# Minibinder substitutions against a YtfJ family protein

The target is a YtfJ family protein from Gammaproteobacteria.

Target sequence: MPRIFALLLATLLPLSAAALQKGDALPELYLADKGELTLDAKQEIVYVPWSTENLDTQGQVQIIQYMAARPSAEKAIRPFTDKLEETAYPVELHHVTTVVNLDDVTFGASGWALSELEKNKREYAMSTMVADMEGKGLKTWGFEPKGSALIILDEAGKVLYVKDGKLNKKEIDAAIALIGEEVAKRR

Starting minibinder: DEEREEFDFLLRRFARHFRARARKNSADELERLAERLAELMKTAPGDERRVYYRVYRILRQELQRREQ

Folding the sequences together gives this model.
């Protein structure tokens, strides 16, 4: 009882979220307020609940991009995304999920940001896009706001690679190579 | 952890066979099933939700493939 109280009292200071690290089991992110954007047969947006627990880590190398709904966050992750597309690993052996934090927007732009995400889903219909309306991913994974983060999972769903922030060329090359090694395991 | 790995293996086998069967169904049949799965996902516990989601993705991918 007293030790439990002392632990609770120690949380009176501002909580510092523990940042996601390589080797961690990925904490579940469950998003049902909106969730994943899908397209119906009429090409209209249908939102479905999404969870990291839904990911098939055994069959596909799972890559998660978590980003603020800001142009600067998209620009920060774009060189990685472009390099991955250029590398052209088998689509059946890897999967990219883009989770957009719609609570992390330029002032007053949340409605615009959601509309742009829906437009992007229509343009890139085969891409997996997920709306995080409340920014739950920041708290769950301990990422900094306003930017982008990259997560790569191993077969067991543990974090094989994580970078919170812009990747430089060496980091991009290393992440791409790591994905290739994981793809080879699933052939 | 081992139970999750076994479940994912069985789900992958199921998904492969289901994809082949789905290609034989009409777009209307696939859409109706997708709509039902979307509703089930809203209240399903995690293990069931994973199954519904995996099937939902297969249906949506097939419907989108037909649009190309």
């Amino acid at each position: 009882m007293p030790r439990i109280f002392a632990l609770l009292l120690a949380t009176l200071l501002p909580l510092s979220a523990a940042a996601l690290q390589k080797g961690d089991a990925l904490p579940e992110l469950y998003l049902a307020d909106k969730g994943e954007l899908t397209l119906d047969a009429k090409q209209e947006i249908v939102y479905v609940p999404w969870s990291t627990e839904n990911l098939d880590t055994q069959g596909q190398v799972q890559i998660i991009q978590y980003m603020a709904a800001r142009p600067s966050a998209e620009k920060a992750i774009r060189p990685f995304t472009d390099k991955l597309e250029e590398t052209a690993y088998p689509v059946e052996l890897h999967h990219v999920t883009t989770v957009v934090n719609l609570d992390d927007v330029t002032f007053g732009a949340s409605g615009w940001a959601l509309s742009e995400l829906e437009k992007n889903k229509r343009e890139y219909a085969m891409s997996t896009m997920v709306a995080d309306m409340e920014g739950k991913g920041l708290k769950t994974w301990g990422f900094e706001p306003k930017g982008s983060a990259l997560i790569i999972l191993d077969e067991a769903g543990k974090v094989l690679y994580v970078k919170d922030g812009k990747l430089n060329k060496k980091e991009i090359d290393a992440a791409i190579a790591l994905i290739g090694e994981e793809v080879a395991k699933r052939r | 952890d081992e139970e999750r790995e076994e479940f994912d293996f069985l789900l992958r086998r199921f998904a492969r066979h289901f994809r082949a069967r789905a290609r034989k169904n009409s777009a209307d049949e696939l859409e109706r099933l997708a709509e039902r799965l979307a509703e089930l996902m809203k209240t399903a516990p995690g293990d069931e939700r994973r199954v519904y989601y995996r099937v939902y993705r297969i249906l949506r991918q097939e419907l989108q493939r037909r649009e190309q």

All structures and effects on binding here are computational predictions, not measurements.

## Trial 1: Arg12→Leu + Tyr53→Val

In the starting design, the first reference, binder Arg12 (helix 1) forms a salt bridge with target Asp56. Binder Tyr53 (helix 3) hydrogen-bonds to target Glu36 and rests against Trp50 and Asn54. The variant is predicted to behave as a severely compromised binder. No reliable bound arrangement emerges. Neither replacement can make those polar bonds, so either could be responsible.

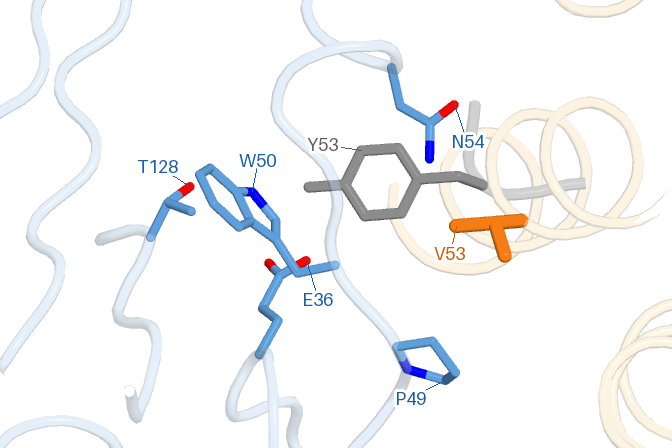
Tyr53→Val near target Glu36, Trp50 and Asn54, with the old side chain gray, the new one orange and target residues blue. In every panel, a dashed line is a polar contact in that particular model; the text counts only contacts that most of the models share.

## Trial 2: Glu5→Ala + Asp47→Asn

Binder Glu5 (helix 1) only grazes target Gln58, and binder Asp47 (helix 3) has no lasting partner. These substitutions yield a tighter predicted binder, which becomes the reference. Neither new residue adds a contact to explain the gain. Removing negative charge may ease the approach to an acidic target surface.

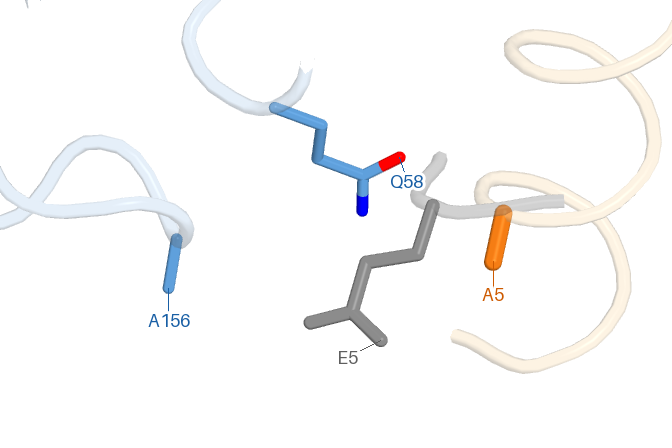
Glu5→Ala with target Gln58 and Ala156.

## Trial 3: Tyr53→Met + Leu63→Gln

Binder Tyr53 sits among target Glu36, Trp50 and Asn54, while binder Leu63, further along helix 3, makes no stable contact. The pair is predicted to strongly disfavor binding. The binder's placement becomes uncertain. Methionine is hydrophobic but lacks the ring and hydroxyl this site probably needs, though Gln63 could also contribute.

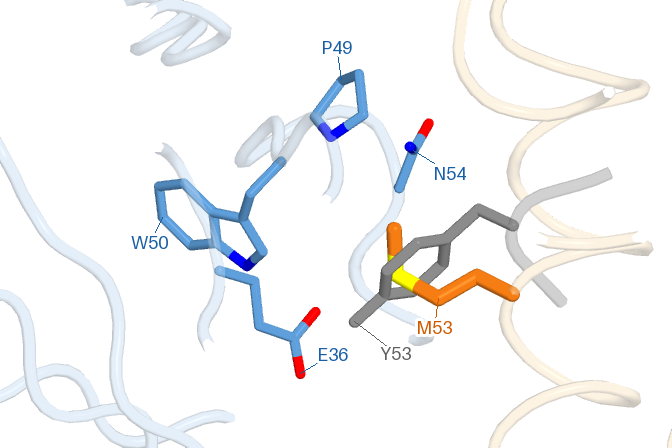
Tyr53→Met with target Glu36, Trp50 and Asn54.

## Trial 4: Arg50→Asn + Arg57→Leu

On binder helix 3, Arg50 hydrogen-bonds to the backbone of target Glu53, and Arg57 to target His95. This variant is expected to bind less tightly than the reference. Asn50 lies against target Asn54 instead, and Leu57 only brushes target Glu36 and Thr38. Giving up hydrogen bonds and positive charge near acidic residues is the likely cost.

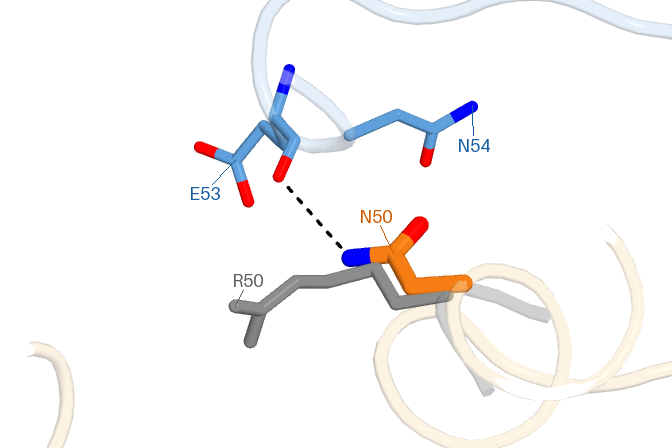
Arg50→Asn with target Glu53 and Asn54.

## Trial 5: Arg4→Lys + Arg60→Phe

Binder Arg4 (helix 1) forms a salt bridge with target Glu53, and binder Arg60 (helix 3) lies along target Leu39 and Asp40. The variant is modelled as a greatly weakened binder. Lys4 keeps the charge but loses the bridge, perhaps for lack of reach. Phe60 meets target Thr38 and Leu39 but offers nothing to complement Asp40.

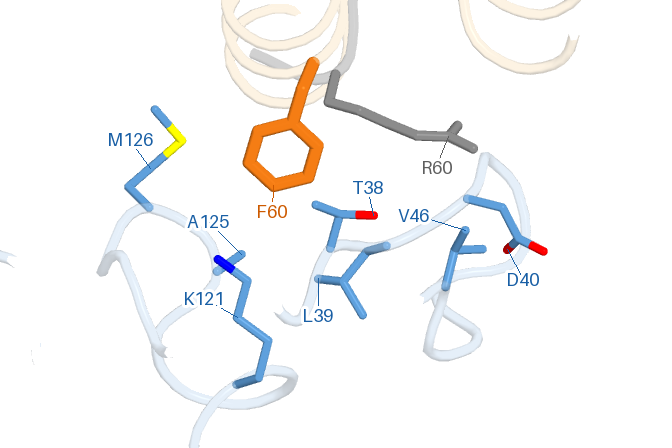
Arg60→Phe with target Thr38, Leu39 and Asp40.

## Trial 6: Met41→Trp + Arg50→Asn

Binder Met41 (helix 2) nestles against target Val48 and Pro49, while binder Arg50 engages target Glu53. Together the substitutions yield a far looser predicted binder. The complex is too uncertain to read contacts from. Tryptophan may be too bulky for a patch that suits flexible methionine, although Asn50 also appears in the setback of trial 4.

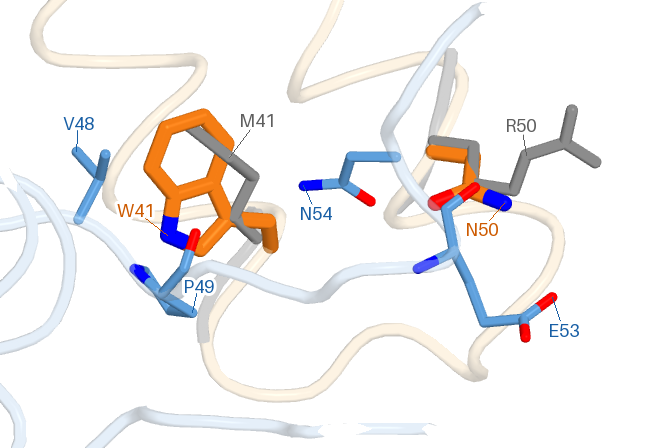
Met41→Trp + Arg50→Asn laid onto the reference pose, with target Val48, Pro49, Glu53 and Asn54.

## Trial 7: Arg12→Gln + Arg57→Tyr

Binder Arg12 pairs with target Asp56 and hydrogen-bonds to Gln58, while binder Arg57 bonds to target His95. These interface substitutions heavily disfavor predicted binding. Gln12 touches target Gln58 but loses Asp56, whereas Tyr57 preserves the His95 bond. The missing salt bridge and reduced positive charge are plausible causes.

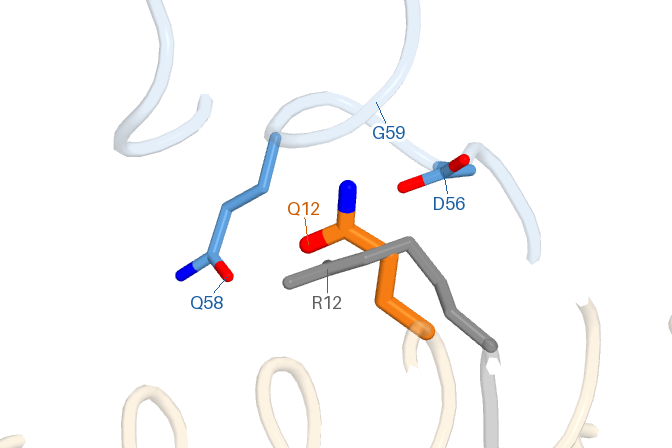
Arg12→Gln with target Asp56, Gln58 and Gly59.

## Trial 8: Glu31→Met + Arg60→Gln

Binder Glu31 (helix 2) hydrogen-bonds to the backbone of target Ala41, close to the like-charged Asp40. Binder Arg60 covers target Leu39 and Asp40. The variant is computed to bind less tightly than the reference. The binder shifts: Met31 finds no partner, Gln60 moves to target Met126, and binder Arg12 loses its salt bridge. These losses apparently outweigh any relief of repulsion.

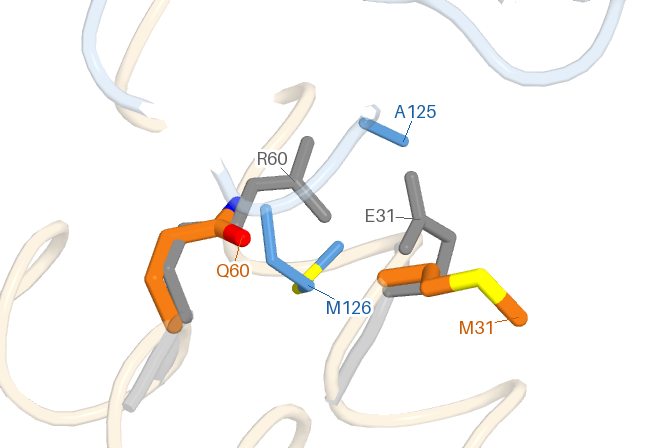
Glu31→Met + Arg60→Gln with target Ala125 and Met126, the old binder laid onto the new pose.

## Trial 9: Ala27→Asp + Arg60→Gln

Binder Ala27 (helix 2) has no regular target contact, whereas binder Arg60 meets target Leu39 and Asp40. The variant behaves as a compromised binder in the prediction. Asp27 stays unengaged, and Gln60 touches target Thr38 and hydrogen-bonds to the Leu39 backbone. That bond may not compensate for making the binder more negative against an acidic surface.

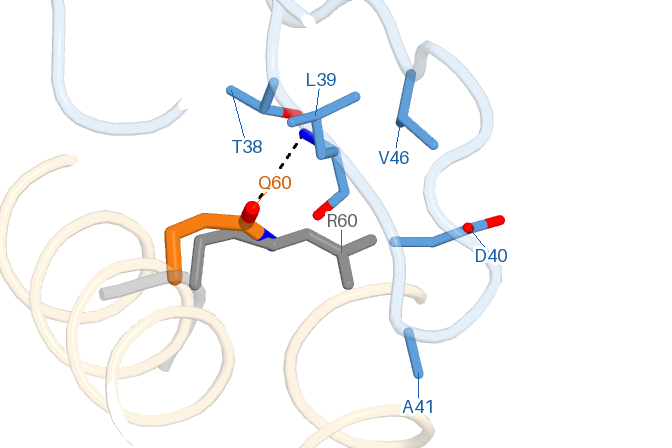
Arg60→Gln with target Thr38, Leu39 and Asp40.

## Trial 10: Lys42→Val + Arg57→Lys

Binder Lys42 (helix 2) skims target Pro49, and binder Arg57 hydrogen-bonds to target His95. Applied together, the substitutions yield a tighter predicted binder, and both carry forward in the new reference. Val42 remains marginal, while Lys57 trades His95 for a salt bridge with target Glu36. This charge pair is the likeliest source of the gain, though it is not tested alone.

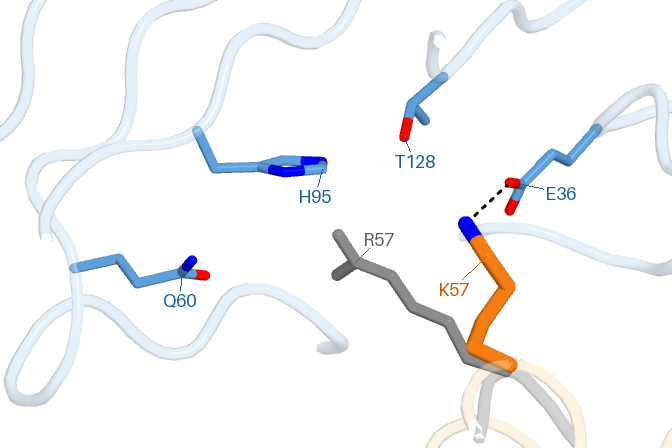
Arg57→Lys with target Glu36 and His95.

## Trial 11: Glu35→Lys + Val42→Lys

On binder helix 2, Glu35 has no steady partner and Val42 lightly touches target Pro49. The pair has a roughly neutral influence on predicted binding, and the reference stays. Neither lysine engages the target any further. Restoring Lys42 at little apparent cost supports Lys57 as the useful change in trial 10.

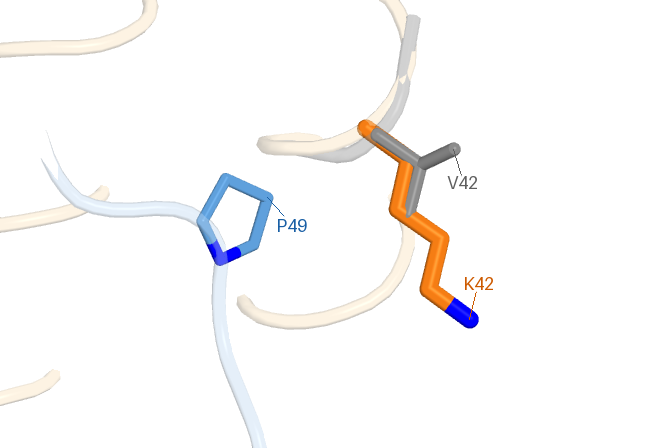
Val42→Lys with target Pro49.

## Trial 12: Leu37→Thr + Arg60→Gln

Binder Leu37 (helix 2) makes no persistent target contact, while binder Arg60 rests on target Leu39 and Asp40. This variant is predicted to bind less tightly than the reference. Thr37 adds no contact, Gln60 scarcely reaches target Thr38 and Leu39, and binder Glu31 loses its backbone bond. Glutamine at 60 has now accompanied setbacks with three different partners, which suggests that losing the arginine matters.

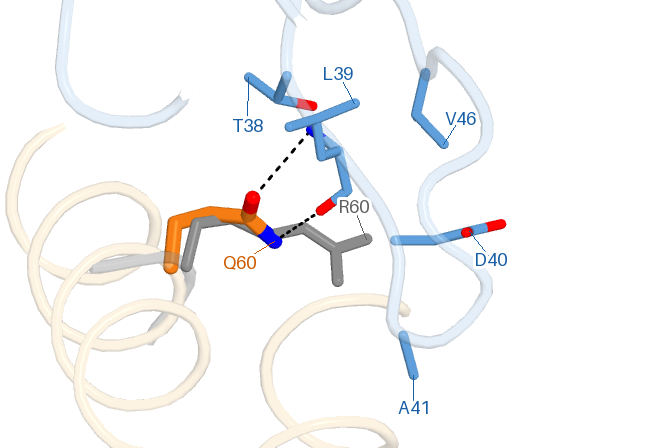
Arg60→Gln with target Thr38, Leu39, Asp40 and Ala41.

## Trial 13: Glu31→Gln + Tyr53→Lys

Binder Glu31 bonds to the backbone of target Ala41, and binder Tyr53 to target Glu36 beside Trp50. The variant is modelled as a badly impaired binder. It has no dependable docked position. Lysine could in principle pair with Glu36, but probably cannot replace the ring's packing; the share due to Gln31 is unknown.

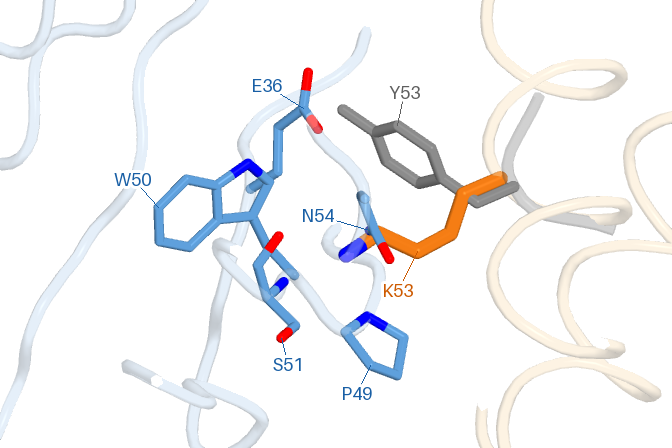
Tyr53→Lys laid onto the reference pose, with target Glu36, Trp50 and Asn54.

## Trial 14: Val42→Leu + Gln64→Asn

Binder Val42 grazes target Pro49. Binder Gln64, late in helix 3, hydrogen-bonds to target Gln43 and lies against Ala125 and Met126. The substitutions yield a looser binder in the prediction. Leu42 makes fuller contact with Pro49, but Asn64 loses the bond and the packing, probably because its amide sits on a chain one carbon shorter.

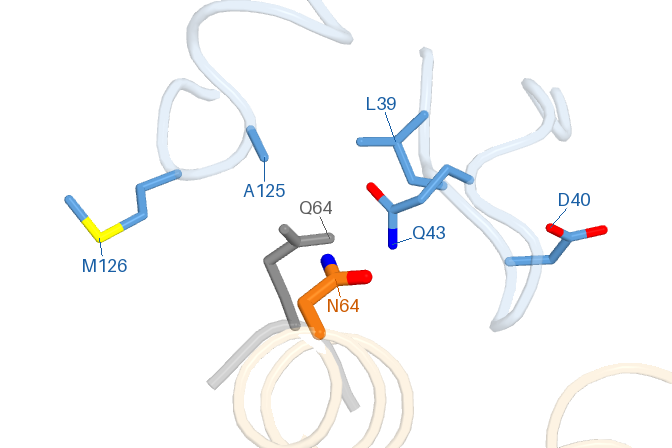
Gln64→Asn with target Gln43, Ala125 and Met126.

## Trial 15: Lys57→Leu + Arg60→Lys

Binder Lys57 pairs with target Glu36, and binder Arg60 contacts target Leu39 and Asp40. These changes within the binding region strongly disfavor computed binding. The binder moves, bringing Leu57 to target His95 and Lys60 to target Met126 and the Ala125 backbone. The salt bridges to target Glu36 and Asp56 both disappear, which likely accounts for much of the drop.

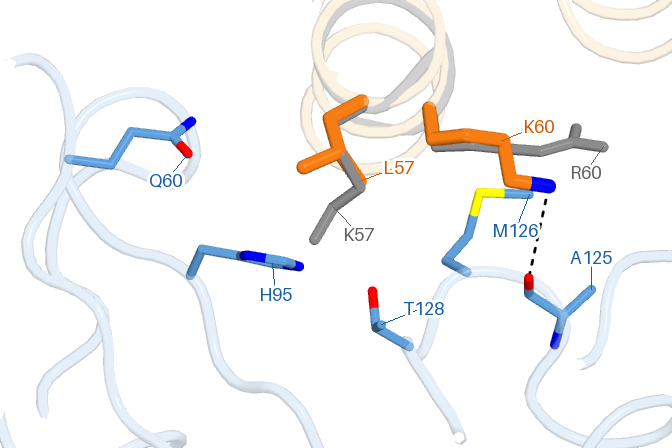
Lys57→Leu + Arg60→Lys with target His95, Ala125 and Met126, the old binder laid onto the new pose.

## Trial 16: Arg4→Leu + Lys57→Ser

Binder Arg4 and Lys57 form salt bridges with target Glu53 and Glu36, respectively. The variant is expected to bind less tightly than the reference. Neither Leu4 nor Ser57 keeps a steady hold on the target, suggesting that these sites call for long, positive side chains.

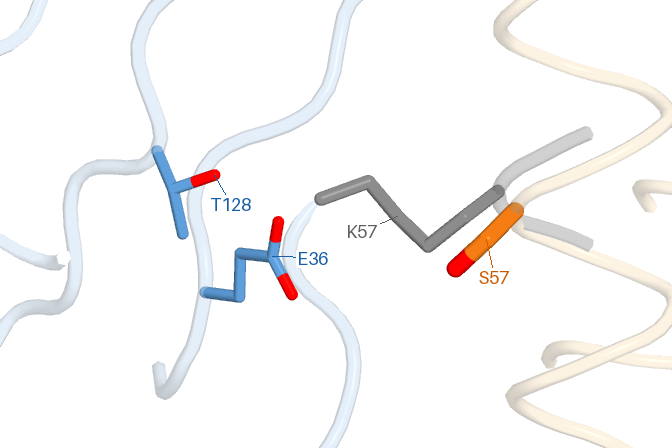
Lys57→Ser with target Glu36 and Thr128.

## Trial 17: Arg4→His + Glu31→Gly

Binder Arg4 holds both the side chain and backbone of target Glu53, while binder Glu31 bonds to target Ala41. The variant is predicted to be a much poorer binder. Both positions disengage. Histidine is shorter than arginine and mostly neutral, and glycine may also destabilize helix 2.

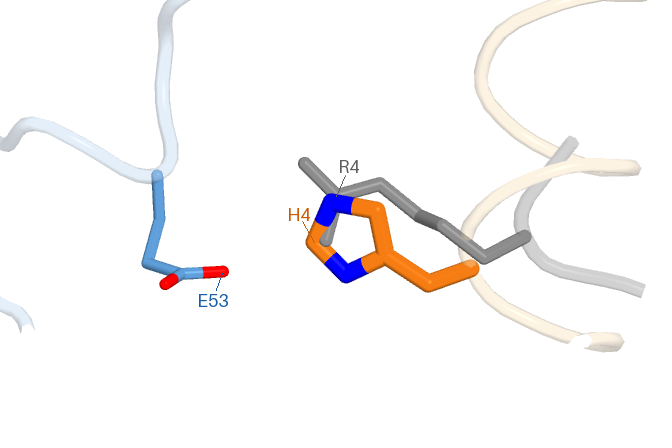
Arg4→His with target Glu53.

## Trial 18: Arg12→Ala + Arg60→His

Binder Arg12 bridges to target Asp56 and leans on Gln58 and Gly59, while binder Arg60 lies across target Leu39 and Asp40. The substitutions yield a far weaker modelled binder. No trustworthy pose is found, so the cause is unclear, but removing long, positive side chains from beside target aspartates is a reasonable suspect.

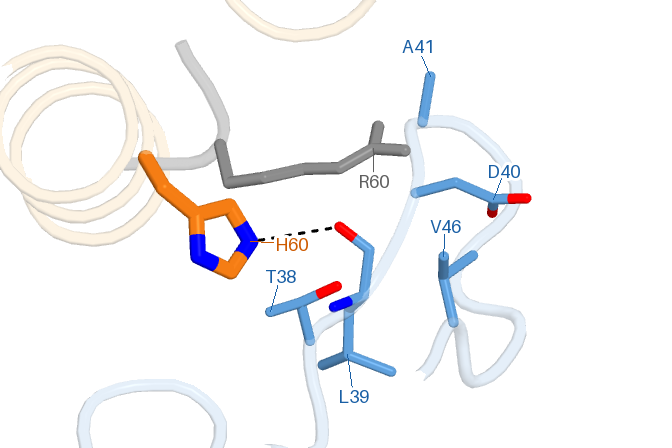
Arg60→His with target Thr38, Leu39 and Asp40.

## Final design and what the target wants

The best design by prediction comes from trial 10 and carries Glu5→Ala + Lys42→Val + Asp47→Asn + Arg57→Lys.

Final sequence: DEERAEFDFLLRRFARHFRARARKNSADELERLAERLAELMVTAPGNERRVYYRVYKILRQELQRREQ

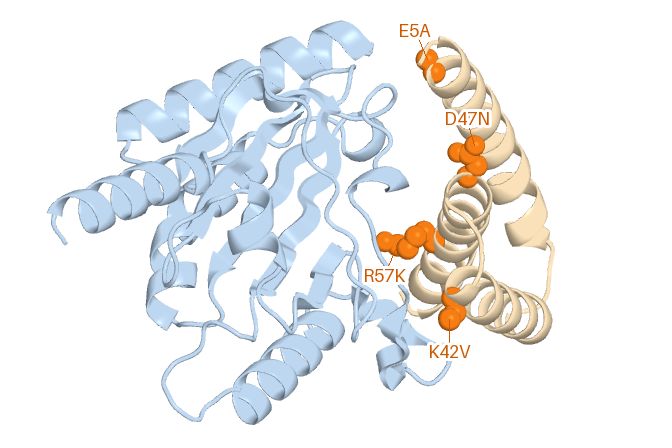
The final complex, with the target pale blue, the binder pale orange and side chains that differ from the start as orange spheres.

The predictions favor long, positive binder side chains facing the target's acids: Arg4 at Glu53, Arg12 at Asp56, Arg50 beside Glu53, Lys57 at Glu36, and Arg60 along Leu39 and Asp40. They also favor keeping the binder's Tyr53 for its ring and hydroxyl, Met41 for flexible hydrophobic packing, and Gln64 for an amide that reaches target Gln43. Binder Arg49, Arg54, Tyr56 and Gln61 contact target Tyr30, Asp56, Thr38 and Met126, respectively, but are never varied.

Because substitutions come in pairs, each single-position preference is an inference. On that basis, the predictions argue against non-aromatic residues at binder position 53, uncharged ones at 57, extra bulk at 41 and a shorter amide at 64. Replacing Glu31 brings no predicted gain in any pairing tried, despite its nearness to target Asp40. Lysine and arginine do not appear interchangeable: lysine is favored at 57, and arginine at 4 and 60. The most room for change seems to lie at peripheral binder positions 5, 35, 42 and 47, where trimming negative charge can help but does not always do so.